Engineer: The target is a WYL domain-containing protein from Chryseolinea: MPLPDYDAGVITKQLYDAAQSKRVCSIQLFKETGSRVVHPYGVCRTKQNKIVIVCWQEYGYSAKSTGPGYRNLMLVECSSVKVLPRPFFVRNDFDPADPLYAEWVFHI

The starting minibinder is: NSEDRKLLRIIFVLIEEFLNNYPKKKKFTKSEAKEFVKALLKSFGSDSKEYYSEALKFFDRLQKRLKQ

Predicted starting complex, target first:
Amino acid sequence: MPLPDYDAGVITKQLYDAAQSKRVCSIQLFKETGSRVVHPYGVCRTKQNKIVIVCWQEYGYSAKSTGPGYRNLMLVECSSVKVLPRPFFVRNDFDPADPLYAEWVFHI
Amino acid sequence: NSEDRKLLRIIFVLIEEFLNNYPKKKKFTKSEAKEFVKALLKSFGSDSKEYYSEALKFFDRLQKRLKQ
Repeated sequence: MPLPDYDAGVITKQLYDAAQSKRVCSIQLFKETGSRVVHPYGVCRTKQNKIVIVCWQEYGYSAKSTGPGYRNLMLVECSSVKVLPRPFFVRNDFDPADPLYAEWVFHI
Repeated sequence: NSEDRKLLRIIFVLIEEFLNNYPKKKKFTKSEAKEFVKALLKSFGSDSKEYYSEALKFFDRLQKRLKQ
């Protein structure tokens, strides 16, 4: 295998499909000891030129124990996504026009 | 068409992310670039020769821009 193992294509495809179908996902980041259960909202380039998964975290791993809320998870730090058979409703406070989101790759 | 442009944009962003997360001194050969682009398109279920060609051109241009 001539290239390093980088699953961003598969991960991004899973997130795209889950956002389109409004399905909850379990996301595992490489350095974390547990997964995060999230509602995927999209993938976005930030003003710092980082690619993040924009999502609402329902529960799971949290370094700061902040409870449920929106998260920007680094795509490069994501090791796997599992699309769960449970739907979610899009929150009415989601603002894709927020200037924090410099350029959407895709969103709900 | 709109879906085709969305796919190509996703592919470009993923190429950019890939190259930005490697040391700036790493130069990928033509063969390595082809393997990466093929794998990306396969992940999205695409066998488009046009997208493959456009993605390879983008990979090459971006890599040249990022080299030291």

Analyst: Every structure and change in binding described here is a prediction, with nothing measured.

Engineer: The first candidate is L14I+E17N+E32D. How does it fare?

Analyst: It is a poorer predicted binder. In the starting design, binder Leu14 rests on target Thr12 and binder Glu17 on target Ile51 and Val76, while binder Glu32 grazes target Leu3. The candidate has no reliable placement, so the start remains the reference, our best so far.

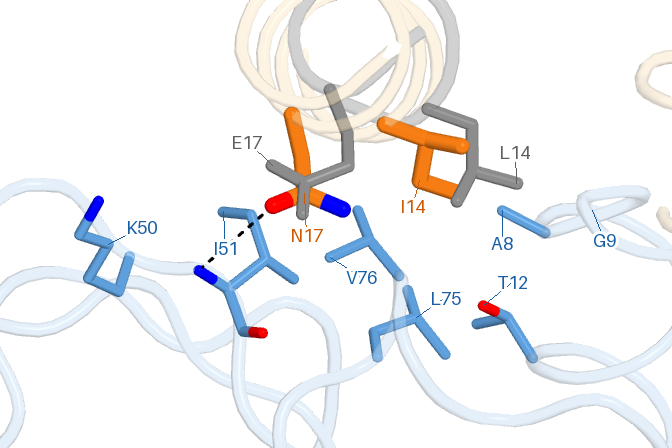
L14I and E17N near target Thr12, Ile51 and Val76, with old side chains gray, new ones orange and target residues blue. Only one of the repeated predictions is pictured each time, with dashes for its possible hydrogen bonds; some don't hold up in repeat predictions, and the text doesn't count them.

Engineer: And just L14I+E32D?

Analyst: Predicted affinity again falls, with no dependable pose, so the loss doesn't require changing binder Glu17. Isoleucine branches nearer the backbone and may fit target Thr12 less well, but the shorter Asp32 on the binder could also matter.

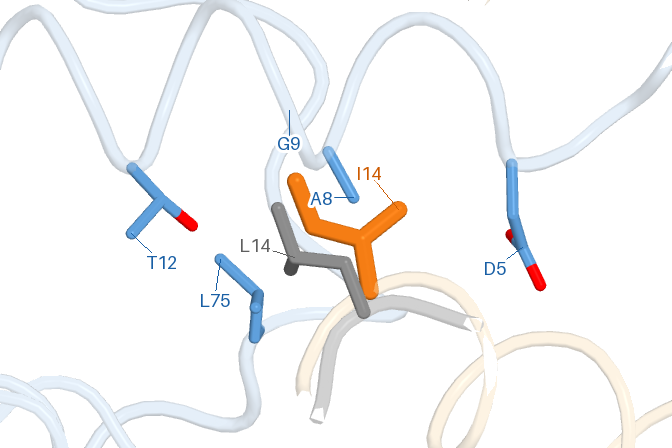
L14I beside target Ala8, Gly9 and Thr12.

Engineer: What about E35K+S46V?

Analyst: A large predicted gain, making this the reference. Neither original residue touches the target consistently. Binder Lys35 now lies against target Leu3, presumably using its hydrocarbon stem, while binder Val46 stays clear. Target Tyr16 gains a hydrogen bond from binder Glu3 and packing from Leu7, though binder Asn21 loosens from target Val76. Neither replacement can be credited alone.

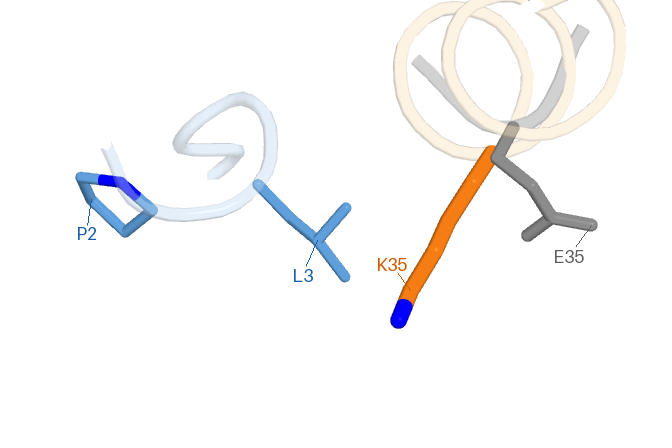
E35K beside target Pro2 and Leu3.

Engineer: What does N20E+E32I+F44Y do?

Analyst: It is predicted to impair binding severely. In the reference, binder Asn20 skims target Asn49, binder Glu32 meets target Leu3, and binder Phe44 covers target Gly9, Thr12 and Lys13. Tyrosine's hydroxyl might crowd that patch, but no trustworthy pose emerges to separate the causes.

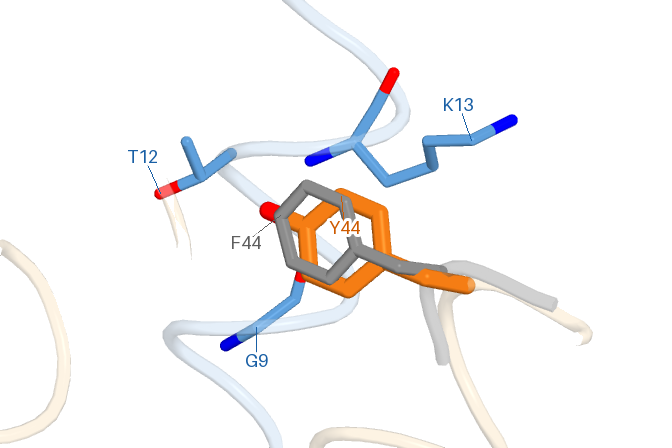
F44Y laid onto the earlier design's pose, near target Gly9, Thr12 and Lys13.

Engineer: And K6L by itself?

Analyst: Predicted affinity drops sharply, and the placement becomes uncertain. Binder Lys6, on the first helix, lies against target Tyr16. A long, positively charged side chain can suit an aromatic ring, and leucine may lack the reach or the charge.

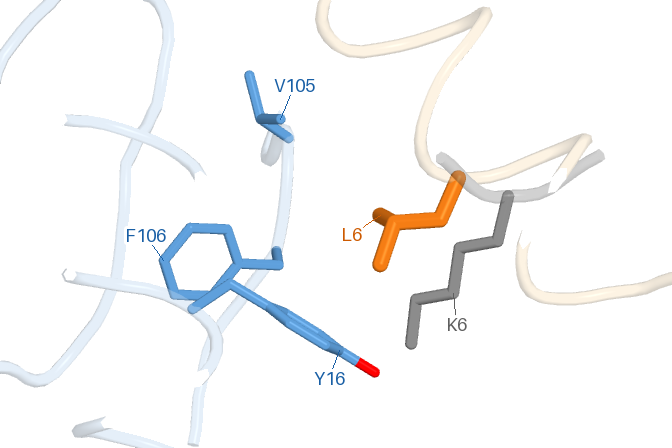
K6L near target Tyr16, Val105 and Phe106.

Engineer: How about N21M+A39K?

Analyst: That is expected to enhance affinity, and both replacements stay. Binder Asn21 only brushes target Met1 and Val76, whereas methionine settles against target Tyr6 and Val76, a plausible home for a flexible nonpolar chain. Binder Ala39 has no lasting contact, but lysine forms a salt bridge with target Asp7. Binder Leu14 also picks up target Ala8.

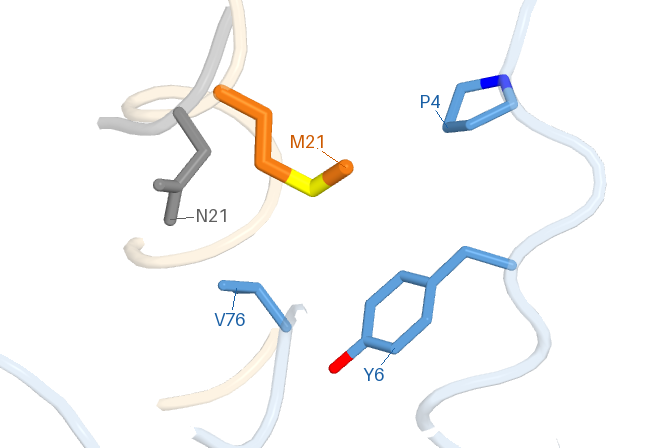
N21M near target Pro4, Tyr6 and Val76.

Engineer: Next is L14A+E17R+F44Y.

Analyst: A predicted loss, with a shifted pose. Binder Arg17 trades glutamate's packing against target Ile51 and Val76 for hydrogen bonds to the target backbone at Ala8, Leu75 and Cys78. Binder Tyr44 bonds to the backbone of target Gly9 and Lys13. However, alanine at binder position 14 largely gives up target Ala8 and Thr12, and binder Leu7, Ile10 and Met21 lose packing on target Tyr16, Val105 and Tyr6, respectively. The new bonds apparently don't compensate.

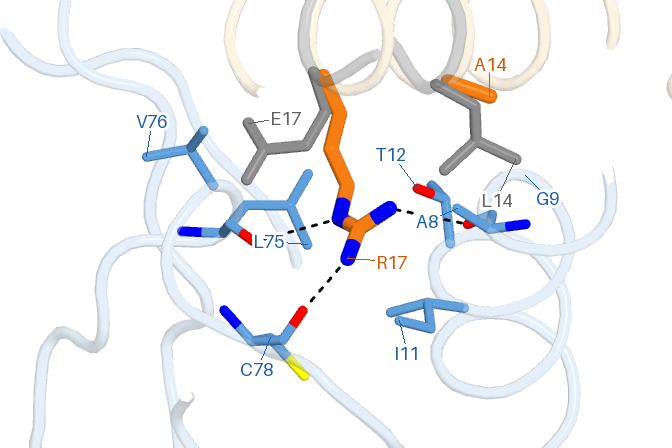
E17R and L14A near target Ala8, Thr12, Leu75 and Cys78, with the old binder laid onto the new pose.

Engineer: What happens with I10T+F44D?

Analyst: It is a far poorer predicted binder, without a credible pose. Binder Ile10 nestles among target Tyr16, Val105 and Phe106, and binder Phe44 spans target Gly9, Thr12 and Lys13. Both replacements are smaller and more polar, probably sacrificing hydrophobic packing.

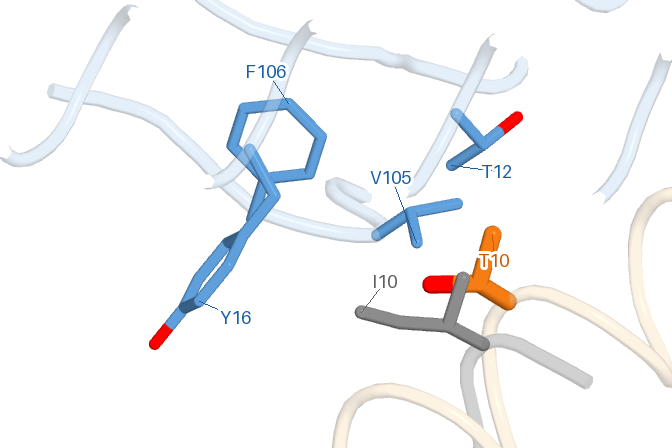
I10T near target Tyr16, Val105 and Phe106.

Engineer: And E16A+M21E+L40I?

Analyst: Expect a steep fall in predicted affinity. Alanine cannot keep binder Glu16's salt bridge to target Arg45, and glutamate brings a charge to where binder Met21 meets target Tyr6 and Val76. Binder Leu40 hardly reaches target Gly9. With no settled pose, these remain possible causes.

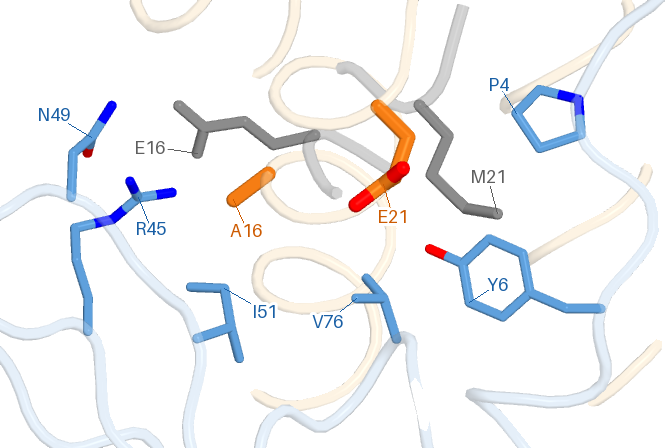
M21E and E16A near target Tyr6, Val76 and Arg45.

Engineer: What does L7F do?

Analyst: It is predicted to improve binding and joins the reference. Binder Phe7 contacts target Tyr16, as leucine does, and its broader aromatic surface may suit that ring better. The contacts alone don't explain the gain, since binder Lys39 loses its bridge to target Asp7 and binder Phe44 leaves target Gly9.

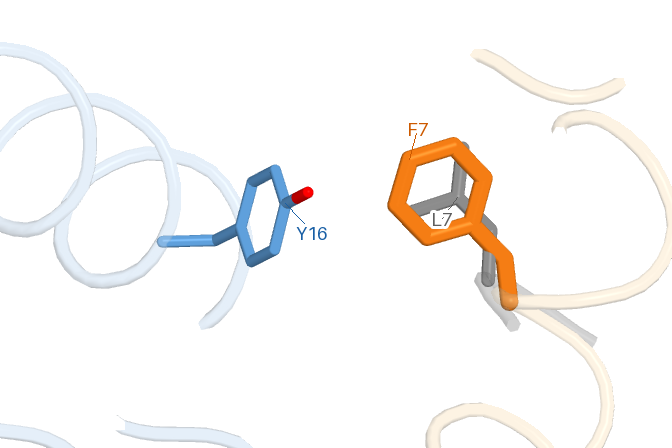
L7F beside target Tyr16.

Engineer: How does E16M+M21L+F44Y compare?

Analyst: A large predicted loss, with no convincing placement. Removing binder Glu16's charge forfeits the bridge to target Arg45. The other replacements alter binder Met21's fit against target Tyr6 and Val76, and binder Phe44's against target Thr12 and Lys13. Any could contribute.

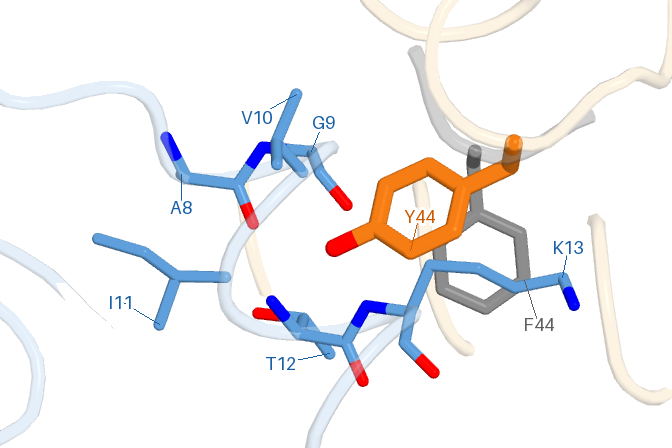
F44Y laid onto the earlier design's pose, near target Gly9, Thr12 and Lys13.

Engineer: And E17L+F44I?

Analyst: This pair is expected to reduce affinity greatly, and its pose is unresolved. Leucine might seem suited to target Ile51 and Val76, where binder Glu17 rests, but it arrives with the loss of binder Phe44's ring against target Thr12 and Lys13. Their effects can't be separated.

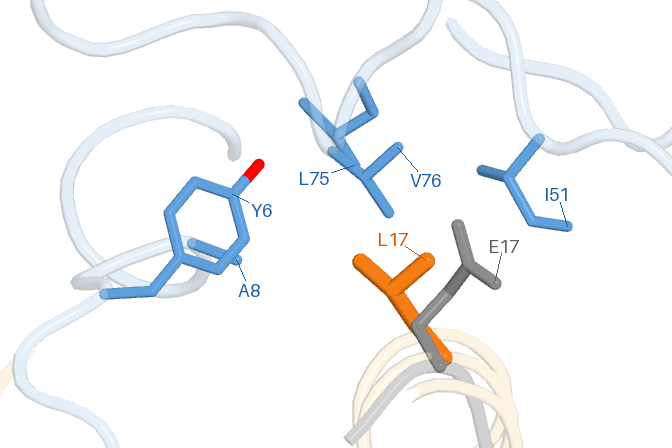
E17L near target Ile51, Leu75 and Val76.

Engineer: What about R9K+I10M+F36L?

Analyst: Predicted affinity rises, so all three carry forward. Binder Met10 keeps isoleucine's contacts with target Val105 and Phe106 and also reaches Tyr16. Binder Leu36 meets target Tyr6, where phenylalanine has no steady partner in the reference. Binder Lys9 gives up arginine's hydrogen bond to the backbone of target Trp104, so that bond seems dispensable here. Elsewhere, binder Phe7 gains target Lys13, and binder Leu14 exchanges packing on target Thr12 for a backbone hydrogen bond to target Tyr6.

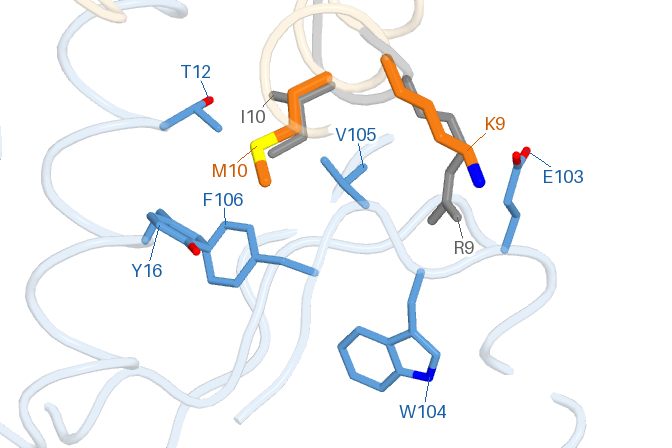
I10M and R9K near target Tyr16, Trp104, Val105 and Phe106.

Engineer: And F44I alone?

Analyst: Predicted binding is much weaker, with no reliable pose. This isolates binder Phe44, on the second helix. Its flat ring probably covers target Gly9, Thr12 and Lys13 in a way that branched isoleucine cannot, which could also account for the E17L+F44I result.

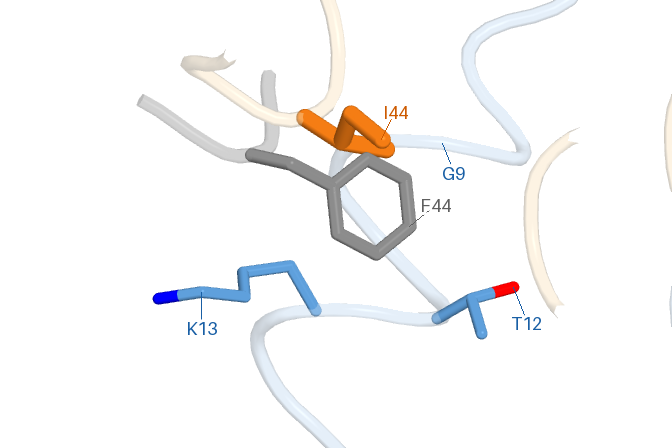
F44I beside target Gly9, Thr12 and Lys13.

Engineer: What comes of E16R+F18S+E32K?

Analyst: Predicted affinity falls a long way. Binder Arg16 finds a salt bridge with target Glu103, but puts positive charge beside target Arg45, glutamate's former partner. Serine abandons binder Phe18's contacts with target Leu3 and Tyr6, and lysine drops binder Glu32's contact with target Leu3. Repulsion and lost packing probably combine.

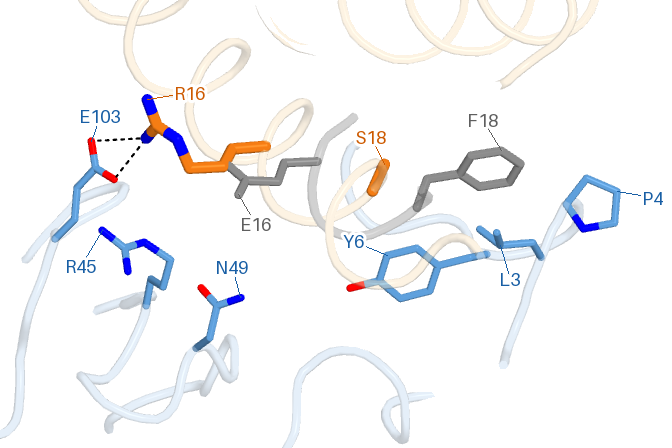
E16R and F18S near target Arg45, Glu103, Leu3 and Tyr6.

Engineer: And S43Q?

Analyst: It is a much poorer predicted binder. Glutamine still touches target Gly9 and Val10, but lacks binder Ser43's hydrogen bond to the Val10 backbone. Binder Lys39 also loses target Tyr6 and Asp7, and binder Met21 loses target Val76. The longer side chain may disturb a close fit.

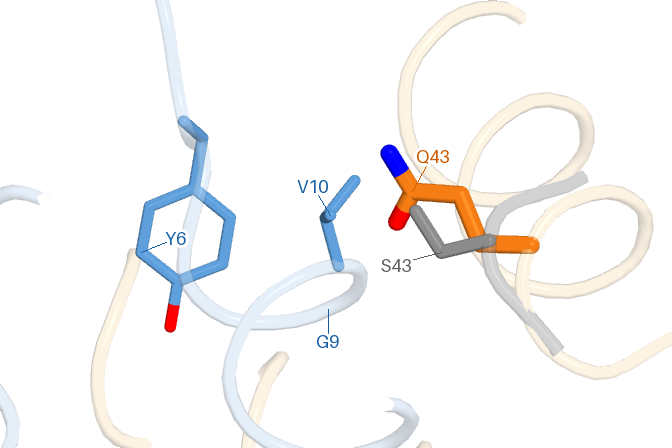
S43Q near target Tyr6, Gly9 and Val10.

Engineer: Which design comes out best overall?

Analyst: The one carrying L7F+R9K+I10M+N21M+E35K+F36L+A39K+S46V, a far better predicted binder than the start, with a confidently modelled interface: NSEDRKFLKMIFVLIEEFLNMYPKKKKFTKSEAKKLVKKLLKSFGVDSKEYYSEALKFFDRLQKRLKQ

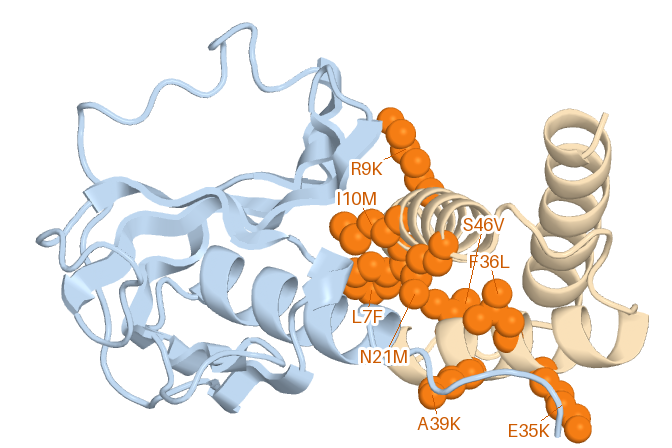
The final complex, with the target pale blue, the binder pale orange and side chains differing from the start as orange spheres.

Engineer: What does this target want from a binder?

Analyst: The predictions favor broad packing with a few well-placed polar groups. On the binder's first helix, Lys6, Phe7 and Met10 surround target Tyr16, with Met10 extending to target Val105 and Phe106. Binder Leu14 meets target Ala8, binder Val13 and Glu17 cover target Ile51, and acidic binder Glu16 pairs with target Arg45. The target's Leu3 and Tyr6 take nonpolar partners, including binder Phe18, Met21 and Leu36.

On the second helix, they favor positive Lys39 facing target Asp7, small Ser43 bonding to the backbone of target Val10, and Phe44's ring across target Gly9, Thr12 and Lys13.

Single replacements argue most clearly against leucine at binder position 6, glutamine at 43 and isoleucine at 44. Combined ones suggest, less firmly, avoiding any other change at 44, removal of the acid at 16, smaller or polar residues at 10 and 18, and trading packing at 14 for hydrogen bonds elsewhere.